Side-chain swaps in a minibinder directed at a SnoaL-like protein

Target, a SnoaL-like domain-containing protein from Mycobacteriaceae: MSSVADTVRRYVQLLGSGSADELTALFTHDATVEDPVGSGVRRGHDAIRELYRRIEKQDRAVELLSLHVNGAEAAFLARLTVITDGARISIDGIDVMAFDEHARITSMRAFWSPPG

Starting binder, 94 residues: GESEEEEEEKEELRKVLEELLATLLWLINKIAPGKDPEEISEEDKKRVLSTAKKAIEIYKKLGKPKRAEKVKRAGKKALKNVGNADEYIDLVLS

This is the structural model for those sequences.
Amino acid sequence: MSSVADTVRRYVQLLGSGSADELTALFTHDATVEDPVGSGVRRGHDAIRELYRRIEKQDRAVELLSLHVNGAEAAFLARLTVITDGARISIDGIDVMAFDEHARITSMRAFWSPPG
Amino acid sequence: GESEEEEEEKEELRKVLEELLATLLWLINKIAPGKDPEEISEEDKKRVLSTAKKAIEIYKKLGKPKRAEKVKRAGKKALKNVGNADEYIDLVLS
């Protein structure tokens, strides 16, 4: 991955169809994730992997709706849709990420809330 | 066949259900790092129960009683054993 935008697009692709291990590999060893913001901070690969294990088994799709990159930081809007037994759960979230010089994610904060 | 009015009512119920399930997912993720039931506010506990109850009733109206029972069982278990966030997530996403 040679750019921040490429990493974000890869993250969205993996969030929709990848494994927790593949997603975790995009992060630096000591990276932090707060998802959603206000829930507490996950630090390091083990804690981050546990977050993504929750979605890797689900029938799901993710769409990148907008992306903005400023230097080594990015903010993007993505829509996660999970399909389960007659229900379609749709979550629009804004993720804010920081990156190291190799475009690996050093921190992520995800903003999403219940509908209406 | 169902009538056009009945089909419209079911679609409205599905939309409400989808919002309730997204709300449950958000609530579970908000409280998931908490490992002790005493760390969860009474407001959050009340929202989990109220949201789950509404989803259960809608599943019953849609003819999905097995899904309603899954929501009921997981909601009851989750509030007694809050340190197991994976059971909350499995409830919403399975």
């Amino acid at each position: 991955m040679s750019s921040v935008a490429d990493t974000v697009r890869r993250y969205v692709q993996l969030l929709g169809s990848g494994s927790a291990d593949e997603l975790t590999a995009l992060f630096t060893h000591d990276a932090t994730v707060e998802d959603p913001v206000g829930s507490g901070v996950r630090r390091g690969h083990d804690a981050i992997r546990e977050l993504y294990r929750r979605i890797e088994k689900q029938d799901r799709a993710v769409e990148l709706l907008s992306l903005h990159v400023n230097g080594a930081e990015a903010a993007f809007l993505a829509r996660l849709t999970v399909i389960t037994d007659g229900a379609r759960i749709s979550i629009d979230g804004i993720d804010v990420m920081a990156f190291d010089e190799h475009a690996r994610i050093t921190s992520m904060r995800a903003f999403w809330s219940p509908p209406g | 066949g169902e009538s056009e009015e009945e089909e419209e009512e079911k679609e409205e119920l599905r939309k409400v259900l989808e919002e309730l399930l997204a709300t449950l997912l958000w609530l579970i993720n908000k409280i998931a790092p908490g490992k002790d039931p005493e760390e969860i506010s009474e407001e959050d506990k009340k929202r989990v129960l109220s949201t789950a109850k509404k989803a259960i009733e809608i599943y019953k109206k849609l003819g999905k009683p097995k899904r309603a029972e899954k929501v009921k069982r997981a909601g009851k278990k989750a509030l007694k054993n809050v340190g197991n966030a994976d059971e909350y997530i499995d409830l919403v996403l399975s």

The site comprised a helical stretch of the target (Glu50 to Ile55), a strand region (Val82 to Ile91) and loops around Pro36 and Trp112. The binder initially met it mainly through helices 1 and 4. All structures and binding outcomes here were computed, and none was measured.

Each round modified the reference, meaning the best design up to that point. Residues belong to the binder unless marked as the target's.

Round 1. Alanine went in place of Leu21, asparagine of Trp26, tryptophan of Asn29 and asparagine of Lys64. Leu21 had contacted target Ile89, Trp26 target Trp112 to Pro114, and Asn29 target Trp112; Lys64 had grazed target Asp85. Together the swaps greatly hurt predicted binding. No reliable pose emerged, possibly because helix 1 had lost large nonpolar side chains.

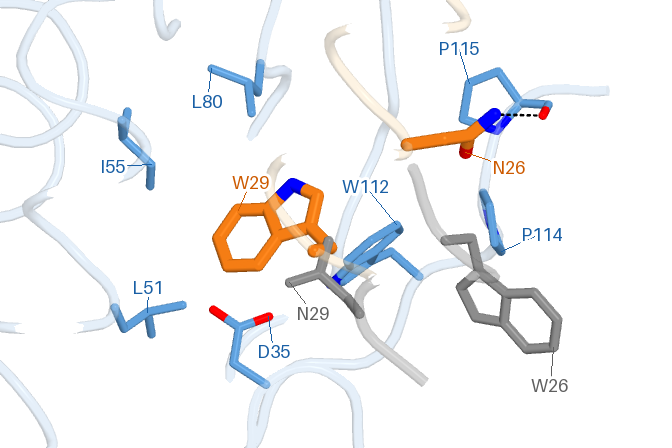
Tryptophan 29 and asparagine 26 near target Trp112 and Pro114, with old side chains gray, new ones orange and target residues blue. Each close-up shows one of several predicted models, with close polar atoms joined by dashes; a bond that most other predictions lack is treated as absent in the text.

Round 2. Lysine replaced Arg47 and valine replaced Ala85, which had only brushed target Pro114 and Arg54, respectively. The changes did not appreciably alter modelled binding. Neither new residue made lasting contact, suggesting that both positions were peripheral.

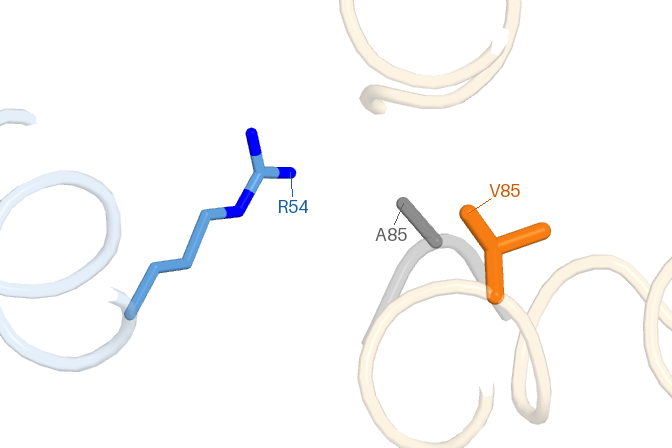
Valine in place of Ala85, with target Arg54.

Round 3. Tyrosine went in place of Leu21, which lay against target Ile89, and leucine in place of Ala22, against target Pro115. The variant lost predicted affinity. It could not be placed reliably; the aromatic ring, or both enlargements together, may have crowded the interface.

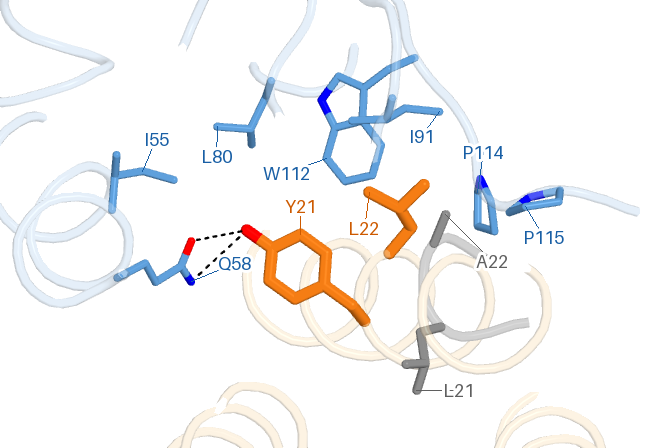
Tyrosine 21 and leucine 22 near target Ile91, Trp112 and Pro115.

Round 4. Glutamine replaced Lys30, which skimmed target Pro36 and Ser39, and arginine replaced Asp90, which had no steady partner. Predicted recognition improved, and this became the reference. Gln30 hydrogen-bonded to the backbone of target Val37 and met target Gly38, while Arg90 lay along target Arg54 and made a backbone hydrogen bond with target Gln58. These additions apparently outweighed losing the Asn29 contact with target Trp112 and the Arg67 salt bridge to target Asp85.

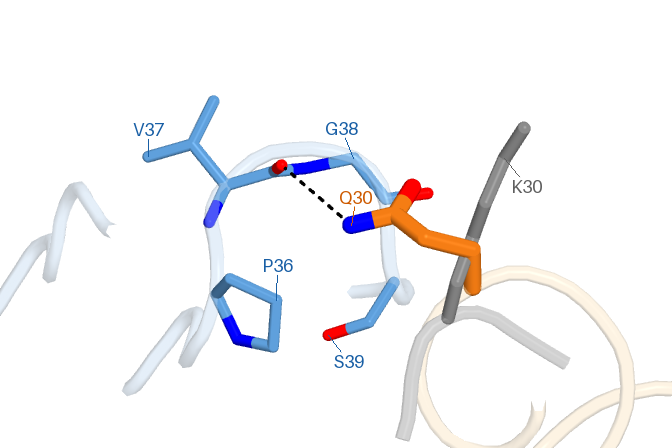
Glutamine in place of Lys30, beside target Pro36 to Ser39.

Round 5. Glutamate replaced Ser3, Val16 and Arg90, and tyrosine replaced Trp26. Positions 3 and 16 had no steady contacts, Arg90 had met target Arg54 and Gln58, and Trp26 had hydrogen-bonded to the backbone of target Trp112. The result was a looser predicted binder. Tyr26 still covered that loop and reached target Pro36, but lacked the hydrogen bond, and Glu90 disengaged. Either loss could have mattered.

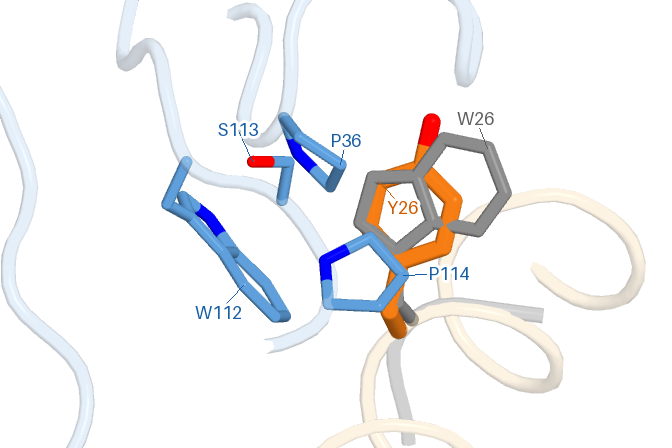
Tyrosine in place of Trp26, with target Pro36 and Trp112 to Pro114.

Round 6. Aspartate went in place of Asn29, which touched target Pro36 and hydrogen-bonded to target Arg54, and alanine in place of the noncontacting Ile56. The modelled interaction gained strength, and both swaps were kept. Asp29 formed a salt bridge with target Arg54 and added contact with target Ser39, while Arg90 paired with target Glu50. Better charge matching was a plausible cause, although Ala56 may have contributed indirectly.

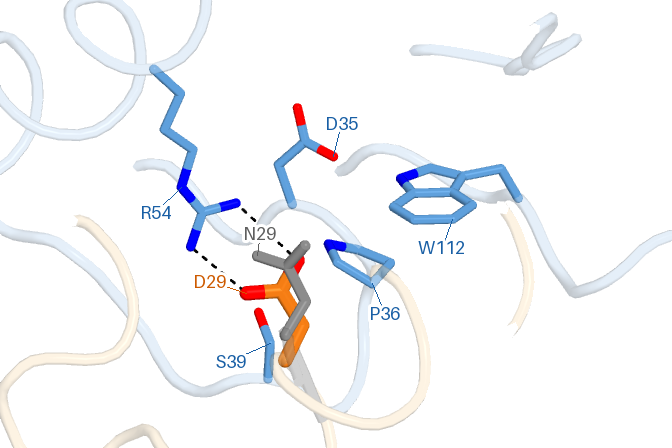
Aspartate in place of Asn29, near target Pro36, Ser39 and Arg54.

Round 7. Alanine replaced Glu19, which rested on target Pro115, and glutamine replaced Lys64, then salt-bridged to target Asp85. The pair neither helped nor hurt predicted binding, so the reference stood. Ala19 scarcely reached the proline and Gln64 shifted to target Gly86. Arg67 took over the salt bridge, perhaps compensating.

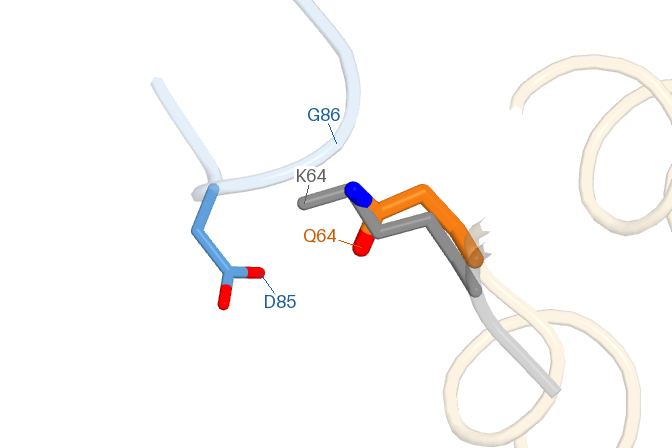
Glutamine in place of Lys64, beside target Asp85 and Gly86.

Round 8. Valine replaced Trp26, tyrosine Asp29, leucine Pro33 and lysine Asp86. Trp26 had covered the target's Trp112 loop, both aspartates had paired with target Arg54, and Asp86 also with target Arg42; Pro33 had no steady contact. The changes severely impaired modelled binding. No dependable pose remained, consistent with removing a large ring and the acids facing the target's arginines.

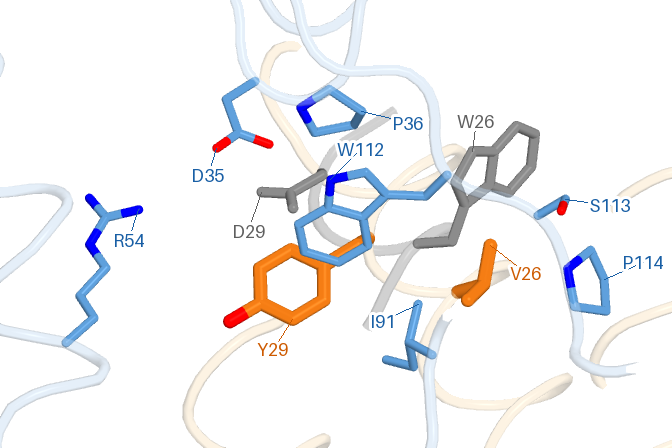
Valine 26 and tyrosine 29 near target Pro36, Arg54 and Trp112.

Round 9. Aspartate replaced Glu18, methionine Glu19, tyrosine Trp26 and aspartate Tyr59. The originals had contacted target Ala87 and Arg88, Pro115, the Trp112 loop and Gly86, respectively. The variant lost much of its predicted affinity. Its pose was uncertain, obscuring the cause, though tyrosine at position 26 had again accompanied a decline.

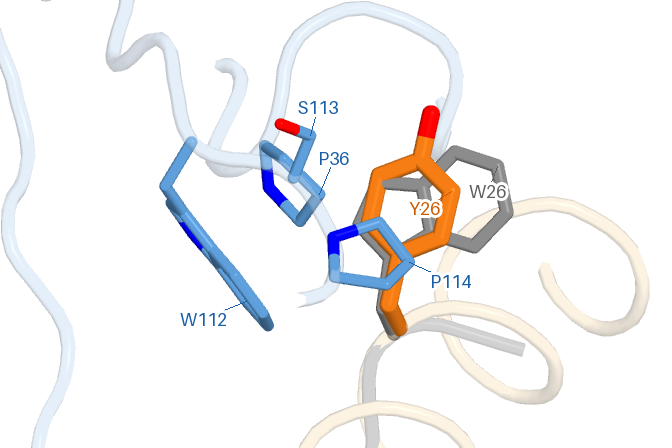
Tyrosine in place of Trp26, overlaid on the earlier design's pose near target Pro36 and Trp112 to Pro114.

Round 10. Serine went in place of Asp29, partner of target Arg54, and isoleucine in place of Gln30, now only loosely against target Pro36 to Ser39. Predicted recognition roughly equalled that of the reference, which was retained. Ser29 lost the salt bridge, but both new residues touched target Pro36, and Ile30 also met target Gly38. Nonpolar contact may have offset the missing charge pair.

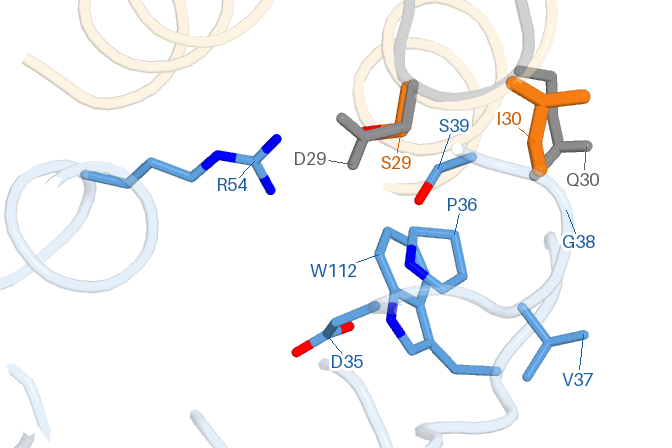
Serine 29 and isoleucine 30 near target Pro36, Gly38 and Arg54.

Round 11. Serine replaced Glu18, which hydrogen-bonded to the backbone of target Arg88, and threonine replaced Leu21, which lay on target Ile89. The result was a far looser binder in the model. No credible pose was found; the shorter side chains may have left the target strand poorly held.

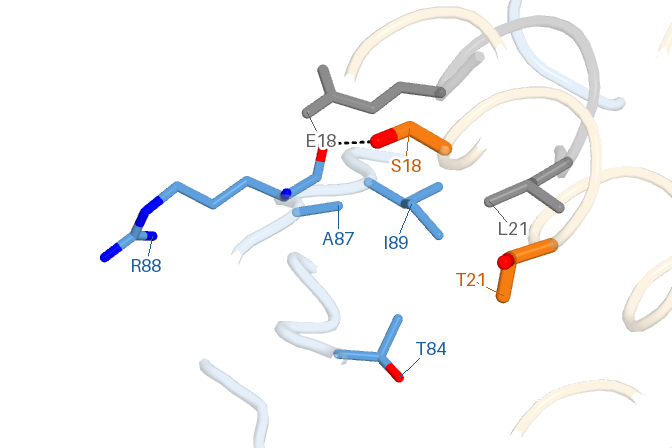
Serine 18 and threonine 21 near target Ala87, Arg88 and Ile89.

Round 12. Aspartate went in place of Glu18, against target Ala87 and Arg88, and glutamate in place of Arg67, which hydrogen-bonded to target Thr84 and touched target Asp85. The computed interaction kept its strength, and the reference stayed. Asp18 preserved the glutamate's contacts, hydrogen bond included. Glu67 brought a like charge near target Asp85, whose salt bridge with Lys64 disappeared, suggesting that charge pairing there mattered little.

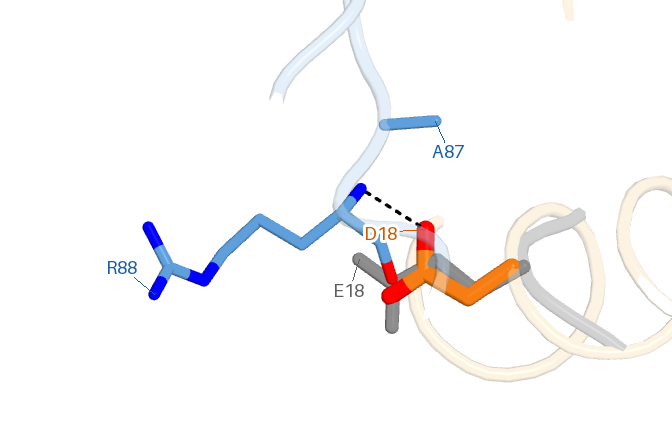
Aspartate in place of Glu18, with target Ala87 and Arg88.

Round 13. Leucine replaced Ala22, beside target Pro115, and isoleucine replaced Leu25, against target Ile89. The swaps helped predicted binding and were carried forward. Ile25 kept its partner, while Leu22 reached target Ile89, Ile91, Trp112 and Pro114, probably filling a hydrophobic recess. The same leucine had been present in round 3, implicating Tyr21 or the surrounding context in that decline.

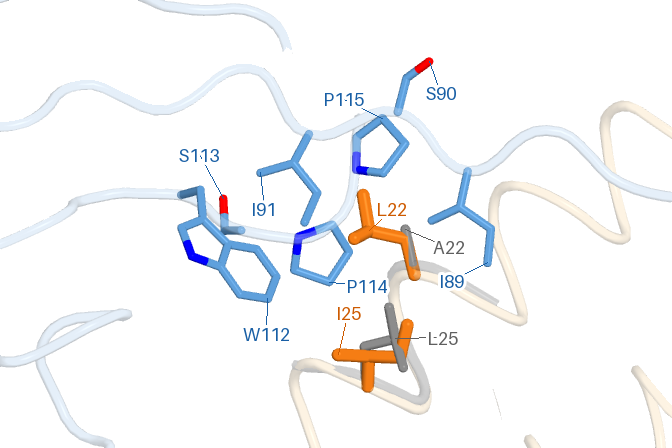
Leucine 22 and isoleucine 25 near target Ile89, Ile91, Trp112 and Pro114.

Round 14. Isoleucine replaced Glu18, the hydrogen-bond partner of target Arg88, and phenylalanine replaced Tyr59, which touched target Gly86. The changes sharply impaired predicted binding. Ile18 met target Arg88 and Ile89 without that bond, and Phe59 only grazed target Asp85. Leu22 lost target Trp112 and Pro114, and Ile25 lost target Ile89, suggesting that helix 1 had shifted.

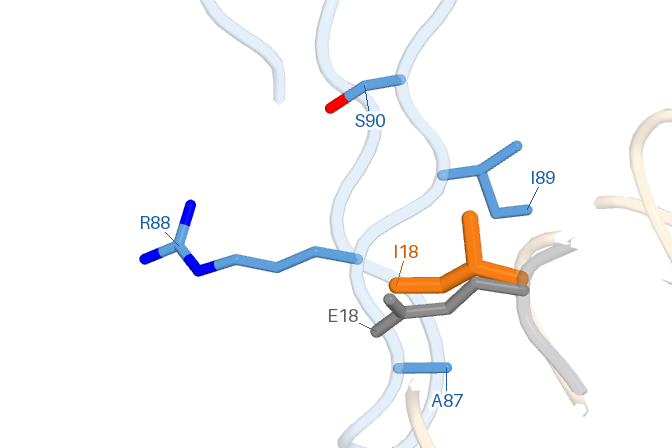
Isoleucine in place of Glu18, beside target Ala87 to Ser90.

Round 15. Tyrosine went in place of both Asp86, salt-bridged to target Arg42 and Arg54, and Arg90, salt-bridged to target Glu50. The variant lost a great deal of modelled affinity. Both rings lay against target Arg54, but the salt bridges vanished and Trp26, Asp29 and Gln30 shed contacts. Aromatic packing seemed a poor substitute for complementary charge here.

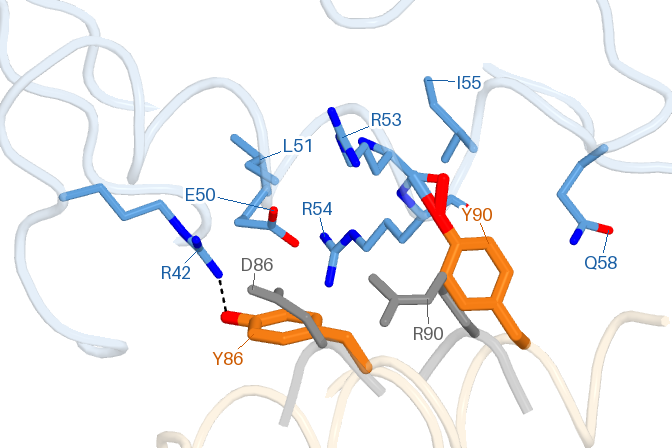
Tyrosines 86 and 90 near target Arg42, Glu50 and Arg54.

Round 16. Isoleucine replaced Val16 and Val92, lysine replaced Glu19, and alanine replaced Gly34. Glu19 had rested on target Pro115, Val92 had skimmed target Thr84, and the others had no steady partners. Predicted recognition improved, making this the reference. The new residues had the same partners, and Tyr59 left target Gly86, so the contacts did not explain the gain.

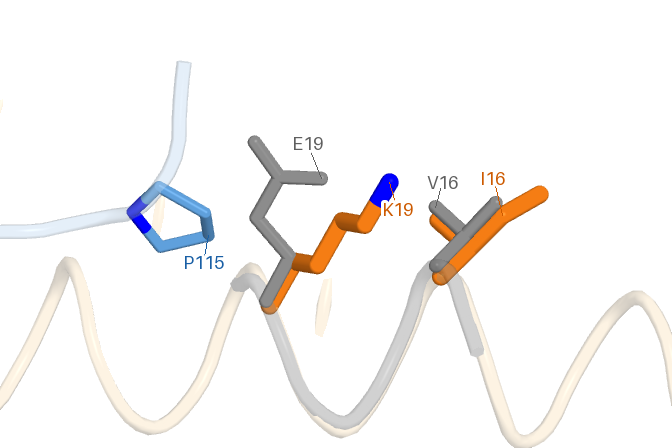
Lysine 19 and isoleucine 16, with target Pro115.

Round 17. Phenylalanine went in place of Leu17, against target Ala87, and leucine in place of Ile92, marginally touching target Thr84. The result was about as tight a predicted binder as the reference, which remained. Both residues kept their predecessors' contacts, so the added ring apparently found little extra surface.

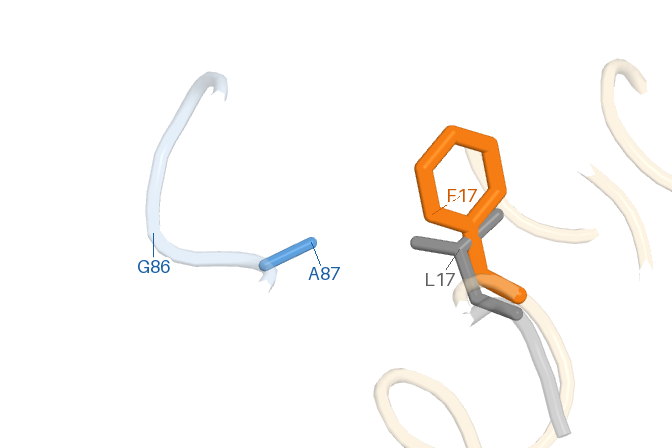
Phenylalanine in place of Leu17, beside target Gly86 and Ala87.

Round 18. Leucine replaced Ile89 and phenylalanine replaced Leu93. Both originals had lain against target Arg54, and Leu93 had made backbone hydrogen bonds with target Gln58 and Thr84. The modelled interaction lost strength. Yet those contacts persisted, and Phe93 also reached target Ile55, Val82 and Ile89. The broader contact left the decline unexplained.

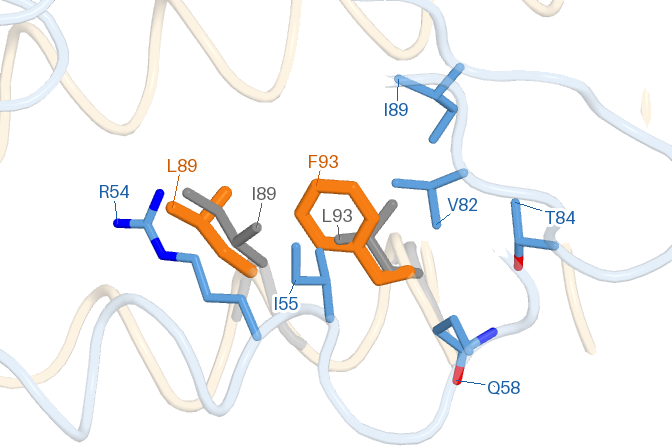
Leucine 89 and phenylalanine 93 near target Arg54, Ile55 and Val82.

Round 19. Glutamine replaced Glu18, hydrogen-bonded to target Arg88, and lysine replaced Asp86, paired with target Arg42 and Arg54. The swaps greatly hurt predicted binding. Gln18 touched target Arg88 without the hydrogen bond. Lys86 bonded to the backbone of target Ser39, but lost the salt bridges and put positive charge near target Arg42, a likely source of repulsion.

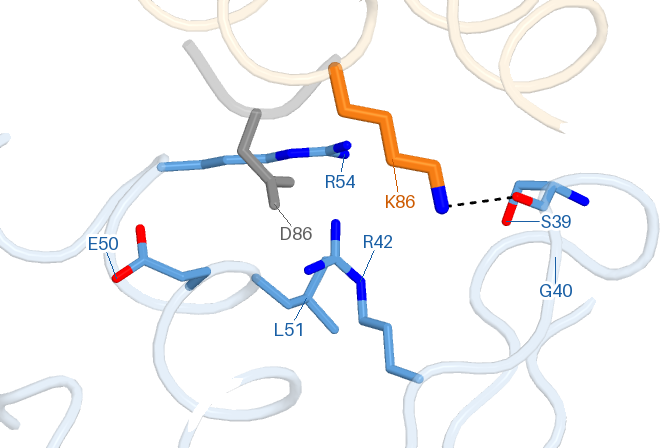
Lysine in place of Asp86, near target Ser39, Arg42 and Arg54.

The best design was that of round 16, which also carried the swaps of rounds 4, 6 and 13. It was predicted to bind far better than the starting design, with a confidently modelled interface.

Final binder: GESEEEEEEKEELRKILEKLLLTLIWLIDQIAPAKDPEEISEEDKKRVLSTAKKAAEIYKKLGKPKRAEKVKRAGKKALKNVGNADEYIRLILS

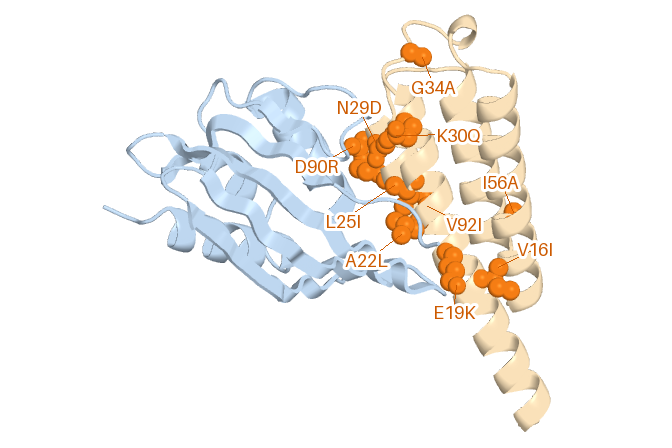
The final complex, with the target pale blue, the binder pale orange and side chains differing from the start as orange spheres.

Because swaps always came in groups, preferences at single positions remained inferences. On helix 1, the predictions favored aliphatic residues (Leu21, Leu22 and Ile25) against target Ile89, with Leu22 extending to target Ile91 and Trp112. They favored tryptophan at position 26, covering the target's Trp112 loop and bonding to its backbone, and either acid at position 18, bonding to the backbone of target Arg88.

On helix 4, they favored Asp86 facing target Arg42 and Arg54, Arg90 facing target Glu50, and retention of Ile89 and Leu93. Asp29 also suited target Arg54, though serine was tolerated alongside Ile30. Positions 19, 64 and 67 appeared more permissive.

The predictions argued against replacing Leu21 or Trp26, removing the acid at position 18, putting lysine or tyrosine at position 86, and exchanging Arg90 for an acid or an aromatic ring.